# Fitting an antibody Fv to ribosomal protein eS27

A phenylalanine on a β-strand, flanked by other hydrophobic side chains, marks this site on small ribosomal subunit protein eS27 from a Nitrososphaeria archaeon. The structures and outcomes here all come from computer models, and none has been checked by experiment.

Target: MAKKEKILLPKPKSAFYLVECPNCKIQKIVFSHSTINVKCPSCSSILCESTGGKAIIKGNIVRRLDQV

Starting Fv: VH: QVQLQESGPGLVKPSETLSLTCTVSGGSISSGISSWGWIRQPPGKGLEWIGSILNGEIPDYNPSLKSRVTISVDTSKNQFSLKMNSMTAADTAVYYCARGGSEYDYDSGYLLPNYFDYWGQGTLVTVSS VL: QSALTQPPSVSGAPGQRVAISCTGSSADIGPSGYVHWYQQLPRTAPKLLIYGNSKRPSGVPDRFSGSQSGTSASLVITGLQPEDEADYFCQSDDFYPLGTVFGTGTKVTVL

Numbering runs sequentially along each chain, not by an antibody scheme. Binder residues carry VH or VL, and unlabelled residues belong to the target. The starting Fv covers Phe16, Ile29 and neighbouring strand residues, reaching Pro41 in one loop and Leu65 in another. Each round is compared with the reference, the best design up to that point.

## Round 1: VH G32S, VH I33H, VL S32P

VH Gly32 has no steady contact, while VH Ile33 lies against Phe16, Leu65 and Asp66. VL Ser32 touches Pro41 and hydrogen-bonds to its backbone. The variant is predicted to be a far worse binder than the reference and is dropped.

No reliable pose emerges. Histidine may be too polar for that patch, and proline lacks serine's hydroxyl, but the effects cannot be separated.

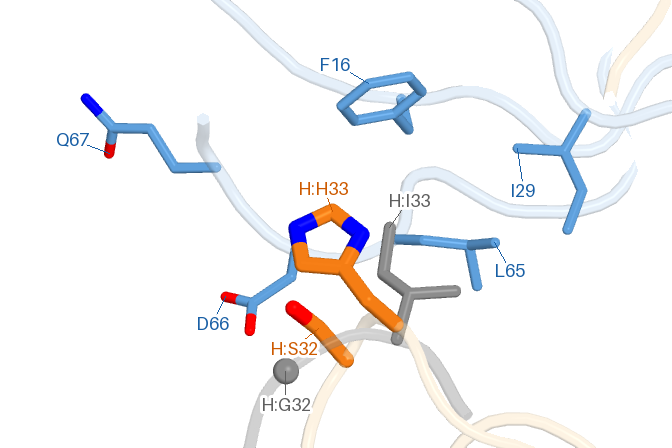
VH I33H and G32S overlaid on the earlier pose near Phe16, Leu65 and Asp66, with old side chains gray, new ones orange and target residues blue. In every panel, a dashed line is a polar contact in that particular model; some don't hold up in repeat predictions, and the text doesn't count them.

## Round 2: VL D28N, VL Y96N

VL Asp28 in CDR-L1 makes no lasting contact, and VL Tyr96 in CDR-L3 only grazes Ile26. This variant is predicted to bind more strongly and becomes the reference.

Neither asparagine holds a steady contact, so the interface does not explain the gain.

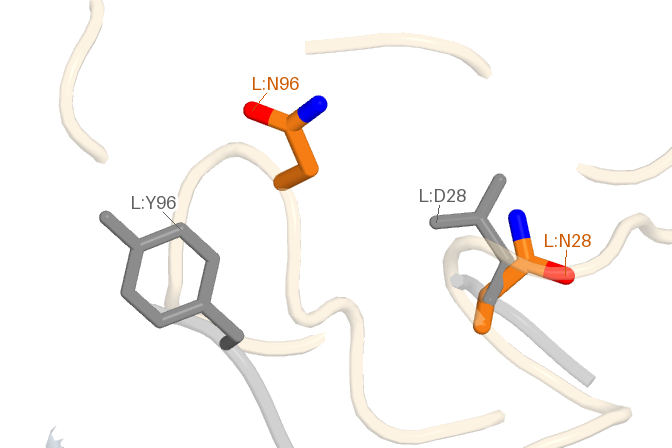
VL Y96N and D28N, with the old binder overlaid on the new pose and no target residue close enough to draw.

## Round 3: VH Y104H, VH Y110K

In CDR-H3, VH Tyr104 rests against Phe16 and Phe31, and VH Tyr110 against Lys28, Val38 and Pro41. With these changes, predicted affinity falls sharply, and the reference stays.

The model cannot place the variant with confidence. Histidine offers less hydrophobic surface, and the new lysine may repel Lys28; either could contribute.

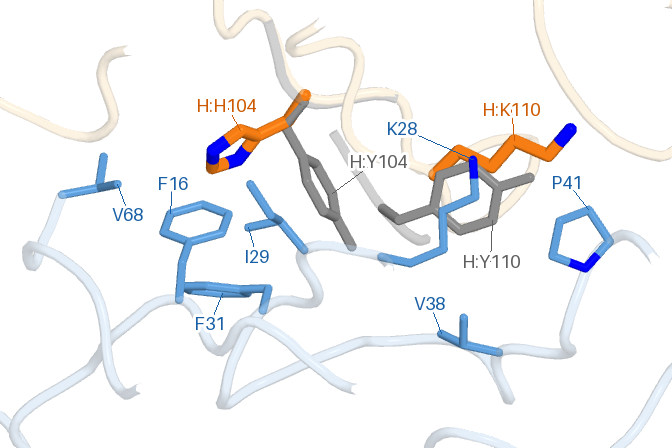
VH Y110K and Y104H overlaid on the earlier pose beside Phe16, Lys28, Phe31 and Val38.

## Round 4: VH G32R, VH Y104L, VH S108W

VH Gly32 now brushes Asp66, VH Tyr104 meets Phe16 and Phe31, and VH Ser108 skims Ile36 and Val38. Once these changes are in, affinity is expected to be lower, so they are discarded.

VH Arg32 reaches Gln67, and VH Trp108 gains nothing from its bulk. VH Leu104 loses Phe31 and scarcely meets Phe16, making lost aromatic packing the likeliest cost.

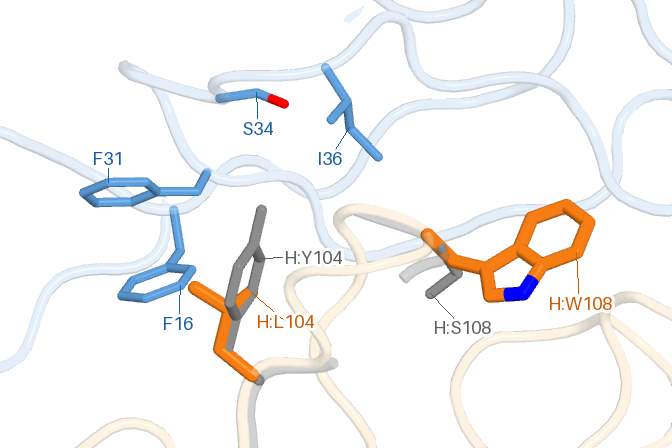
VH Y104L and S108W near Phe16, Phe31 and Ile36.

## Round 5: VH I33N, VH Y110D, VL F95W

VH Ile33 covers Phe16, Leu65 and Asp66; VH Tyr110 covers Lys28, Val38 and Pro41; VL Phe95 touches Ile26. The variant is modelled as a much worse binder and is not kept.

Its position on the target is uncertain. Two packing residues turn polar at once, which could outweigh any attraction between the aspartate and Lys28. The tryptophan's part is unknown.

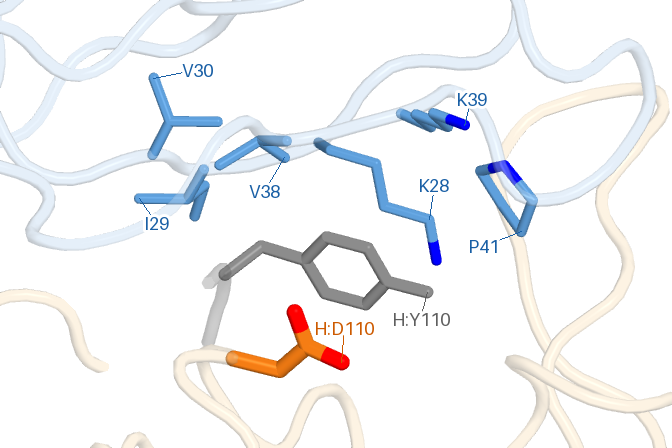
VH Y110D overlaid on the earlier pose among Lys28, Val38 and Pro41.

## Round 6: VH G32R, VH Y106R, VH Y110I

VH Gly32 and VH Tyr106 lightly touch Asp66 and Ile36 respectively, while VH Tyr110 spans Lys28, Val38 and Pro41. The variant is predicted to bind about as strongly, leaving the reference in place.

VH Arg32 settles against Asp66, and VH Arg106 still just reaches Ile36. VH Ile110 keeps Lys28 and Val38 but loses Pro41. An aliphatic side chain can apparently serve here, although the arginines could be masking a cost.

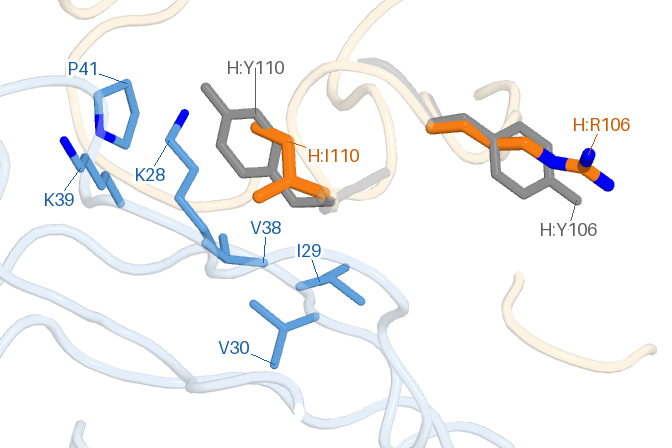
VH Y110I and Y106R, with Lys28, Val38 and Pro41 drawn.

## Round 7: VH L111M, VL P31I

VH Leu111 sits against Phe16 and Ile29 and forms a backbone-to-backbone hydrogen bond with Ile29. VL Pro31 grazes Pro41. When both are changed, computed affinity drops steeply, and the pair is rejected.

No dependable pose is found. Methionine may fit less snugly than branched leucine, or losing the proline may loosen CDR-L1.

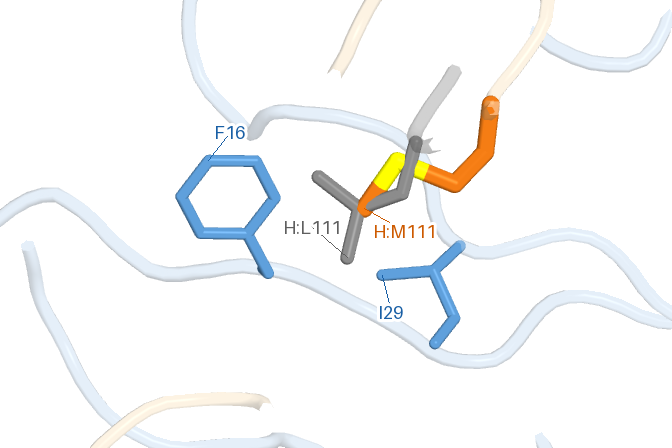
VH L111M overlaid on the earlier pose beside Phe16 and Ile29.

## Round 8: VH L54D, VH Y104F

VH Leu54 in CDR-H2 contacts Ile29, and VH Tyr104 contacts Phe16 and Phe31. With both changes in the sequence, affinity is expected to be far lower, and the reference stands.

The model settles on no clear complex. Phenylalanine preserves the ring, so a charge beside hydrophobic Ile29 is the stronger suspect, though neither change is tested alone.

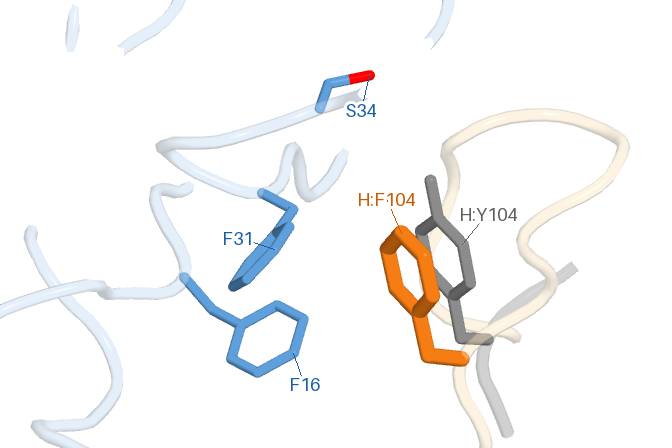
VH Y104F with Phe16, Phe31 and Ser34.

## Round 9: VH L111Y

This round changes only VH Leu111, which touches Phe16 and Ile29 and pairs with the Ile29 backbone. The variant is predicted to be a far worse binder and is set aside.

This change alone leaves the pose unresolved. The position probably needs leucine's particular shape, and a bulky ring could push the paired backbones apart.

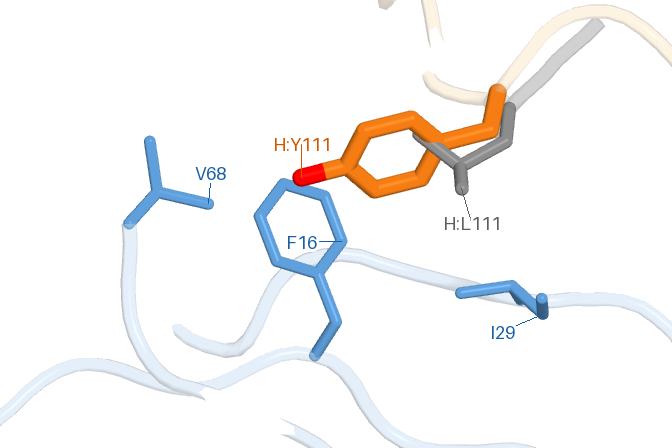
VH L111Y overlaid on the earlier pose near Phe16 and Ile29.

## Round 10: VH E103Y

VH Glu103 lies in CDR-H3 without steady target contact. The E103Y variant is predicted to bind more strongly and becomes the reference.

The tyrosine has no steady contact either. Elsewhere, VH Asn55 gains a hydrogen bond to the Leu65 backbone, VL Asn96 gains one to the Gln27 backbone, and VH Pro113 meets Ile29. The benefit seems indirect, perhaps through reshaping of the loop.

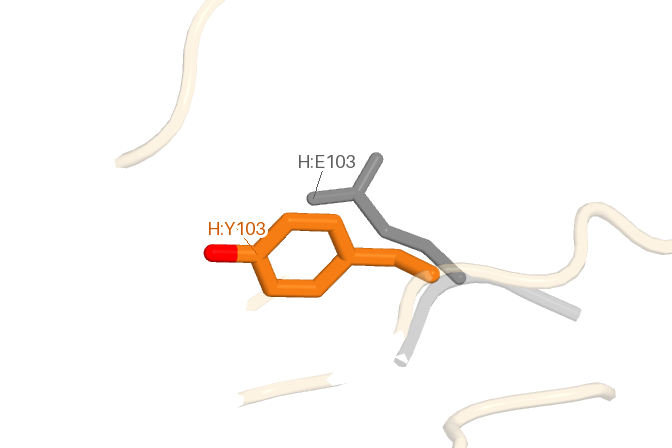
VH E103Y, with no target residue close enough to draw.

## Round 11: VL S32G

VL Ser32 now touches Lys28 and Pro41 only lightly. When glycine replaces it, predicted affinity falls a long way, and the serine stays.

The variant has no trustworthy pose. Such faint contacts hardly explain the loss; serine may instead help CDR-L1 hold its shape.

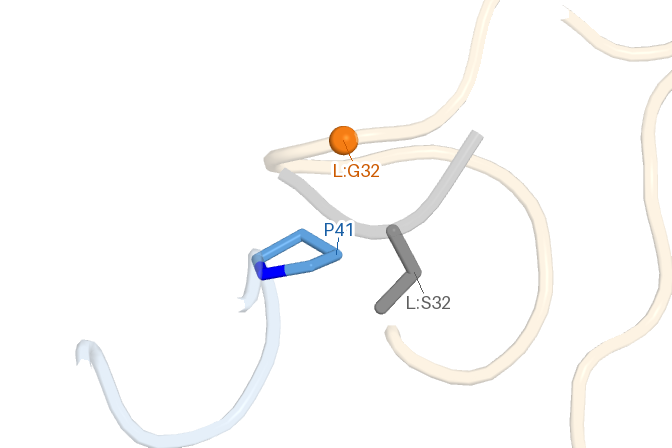
VL S32G overlaid on the earlier pose next to Pro41.

## Round 12: VH L54N, VL P31E

VH Leu54 now leans on Leu65, and VL Pro31 has no stable contact. Once these changes are made, affinity is expected to be much lower, and neither is kept.

The binding mode is undetermined. As in round 8, a polar replacement for VH Leu54 may remove useful hydrophobic contact, but losing the proline could also matter.

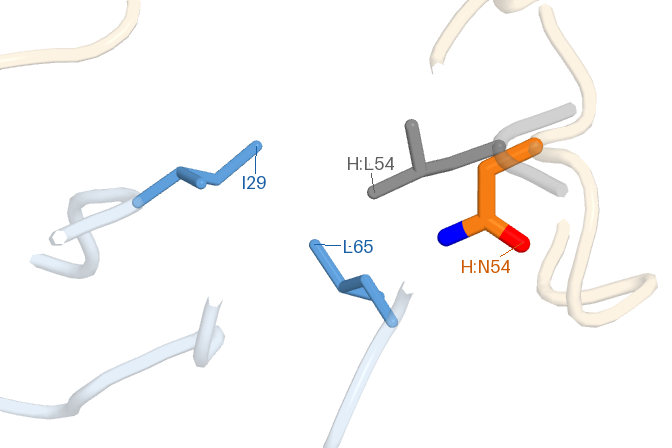
VH L54N overlaid on the earlier pose near Ile29 and Leu65.

## Round 13: VH Y110V, VL S32Q

VH Tyr110 contacts Lys28, Val38 and Pro41 and now hydrogen-bonds to the Lys39 backbone. VL Ser32 brushes Lys28 and Pro41. The variant is modelled as a far worse binder and is dropped.

The pose shifts. VH Val110 retains only Lys28, while VL Gln32 presses against Pro41. The VL Asn96 bond to Gln27 and the VL Pro97 contact with Ile29 disappear. Valine may be too short, or glutamine may disturb CDR-L1.

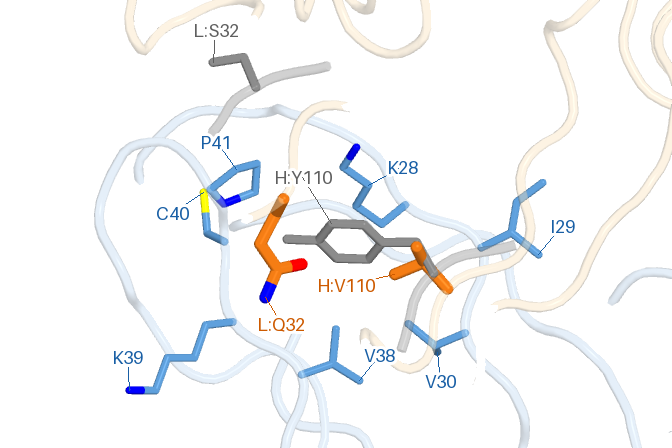
VH Y110V and VL S32Q around Lys28, Val38, Lys39 and Pro41.

## Round 14: VH Y106D, VL P97T

VH Tyr106 skims Ile36, while VL Pro97 nestles against Leu18, Gln27 and Ile29. The variant is predicted to bind less strongly, so the reference remains.

VH Asp106 still grazes Ile36, but VL Thr97 has no steady contact and the VL Asn96 bond to Gln27 goes. VH Leu54 gains Ile29, and VL Asp93 forms a salt bridge with Lys28. These apparently cannot replace the proline's packing and its bracing of CDR-L3.

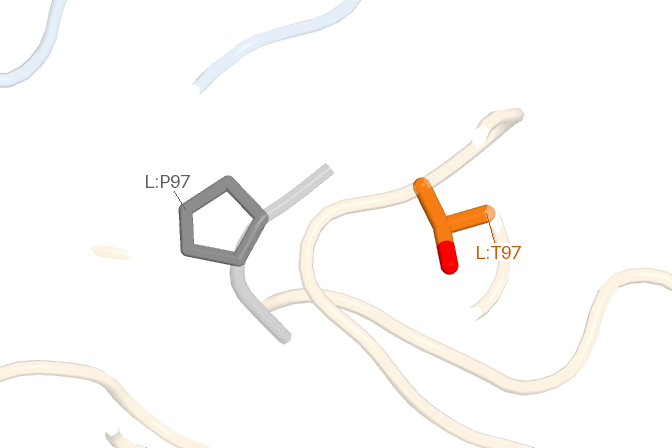
VL P97T, with the old binder overlaid on the new pose and no target residue close enough to draw.

## Round 15: VH P113V, VL Y34H, VL F95H

VH Pro113 touches Ile29, VL Tyr34 has no steady contact, and VL Phe95 touches Ile26. With these changes, predicted affinity rises, and the variant becomes the reference.

VH Val113 keeps Ile29, and VL His34 stays off the target. VL His95 contacts Ile26, Pro41 and Ser42 and makes a backbone hydrogen bond to Lys28, while VH Tyr110 gives up Pro41. A polar ring plausibly suits this partly polar edge, but the credit belongs to the group.

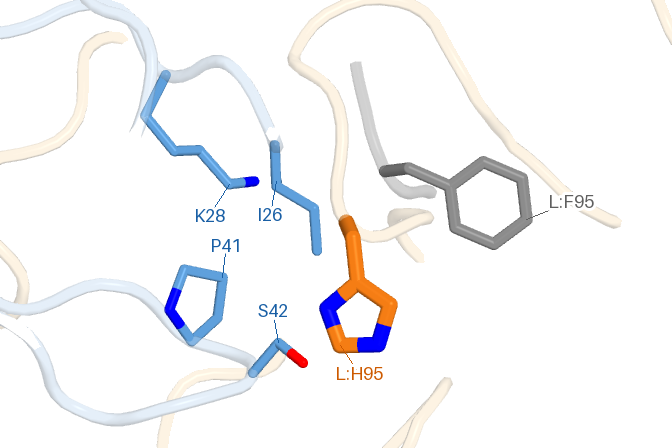
VL F95H among Ile26, Lys28, Pro41 and Ser42.

## Round 16: VH E57D, VH Y110R, VH L111Y

VH Glu57 forms a salt bridge with Arg63. VH Tyr110 contacts Lys28 and Val38 and bonds to the Lys39 backbone, and VH Leu111 holds Phe16 and Ile29. Once all are changed, affinity is expected to be far lower, and the set is discarded.

No convincing pose results. VH L111Y did this alone in round 9, so little is learned about the other changes.

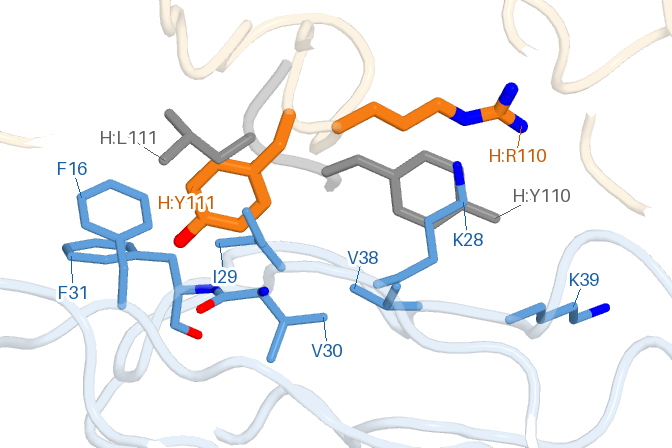
VH Y110R and L111Y overlaid on the earlier pose near Phe16, Lys28, Ile29 and Val38.

## Round 17: VH S108M, VH L111P

VH Ser108 brushes Ile36 and Val38, and VH Leu111 keeps its Phe16 and Ile29 contacts and backbone bond. The variant is predicted to be a much worse binder and is not adopted.

The model cannot seat it reliably. Proline lacks both leucine's shape and an amide hydrogen, so it could disrupt packing and backbone pairing together. The methionine's share is unknown.

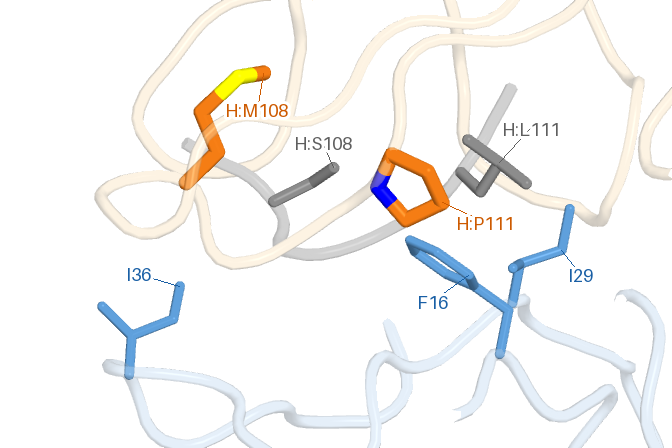
VH L111P and S108M overlaid on the earlier pose near Phe16, Ile29 and Ile36.

## What the target wants

The best design comes from round 15 and carries VH E103Y and P113V with VL D28N, Y34H, F95H and Y96N. It is predicted to bind far better than the start, with a confidently modelled interface.

Final Fv: VH: QVQLQESGPGLVKPSETLSLTCTVSGGSISSGISSWGWIRQPPGKGLEWIGSILNGEIPDYNPSLKSRVTISVDTSKNQFSLKMNSMTAADTAVYYCARGGSYYDYDSGYLLVNYFDYWGQGTLVTVSS VL: QSALTQPPSVSGAPGQRVAISCTGSSANIGPSGHVHWYQQLPRTAPKLLIYGNSKRPSGVPDRFSGSQSGTSASLVITGLQPEDEADYFCQSDDHNPLGTVFGTGTKVTVL

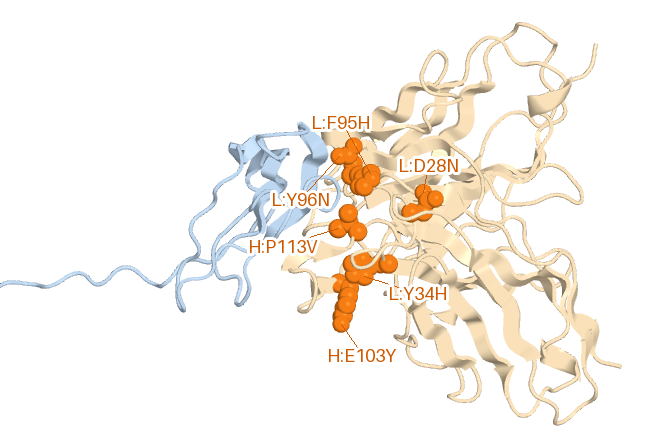
The final complex, with the target pale blue, the binder pale orange and side chains that differ from the start as orange spheres.

The predictions favor close hydrophobic cover over Phe16 and Ile29. That means leucine at VH 111, paired with the Ile29 backbone, an aromatic ring at VH 104 facing Phe16 and Phe31, and compact nonpolar residues at VH 113 and VL 97. VH Ile33 and VH Leu54 extend the cover to Leu65. VH 110 appears to need a sizeable uncharged side chain against Lys28 and Val38, with tyrosine retained and isoleucine tolerated in one combination.

Around this core, the favored design has VH Glu57 and VH Ile58 at Arg63, and VH Asn55 and VL Asn96 bonding to the target's backbone. VL Asp94 and VL His95 make backbone bonds to Lys28, and the histidine also covers Ile26 and Pro41. Residues with little or no contact can matter too, as VH Tyr103 and VL Ser32 show.

The clearest predicted losses to avoid are tyrosine at VH 111 and glycine at VL 32, each tested alone. Combined changes also argue, less directly, against other replacements at those positions, polar residues at VH 33 and 54, charges at VH 110, and removing the prolines at VL 31 and 97.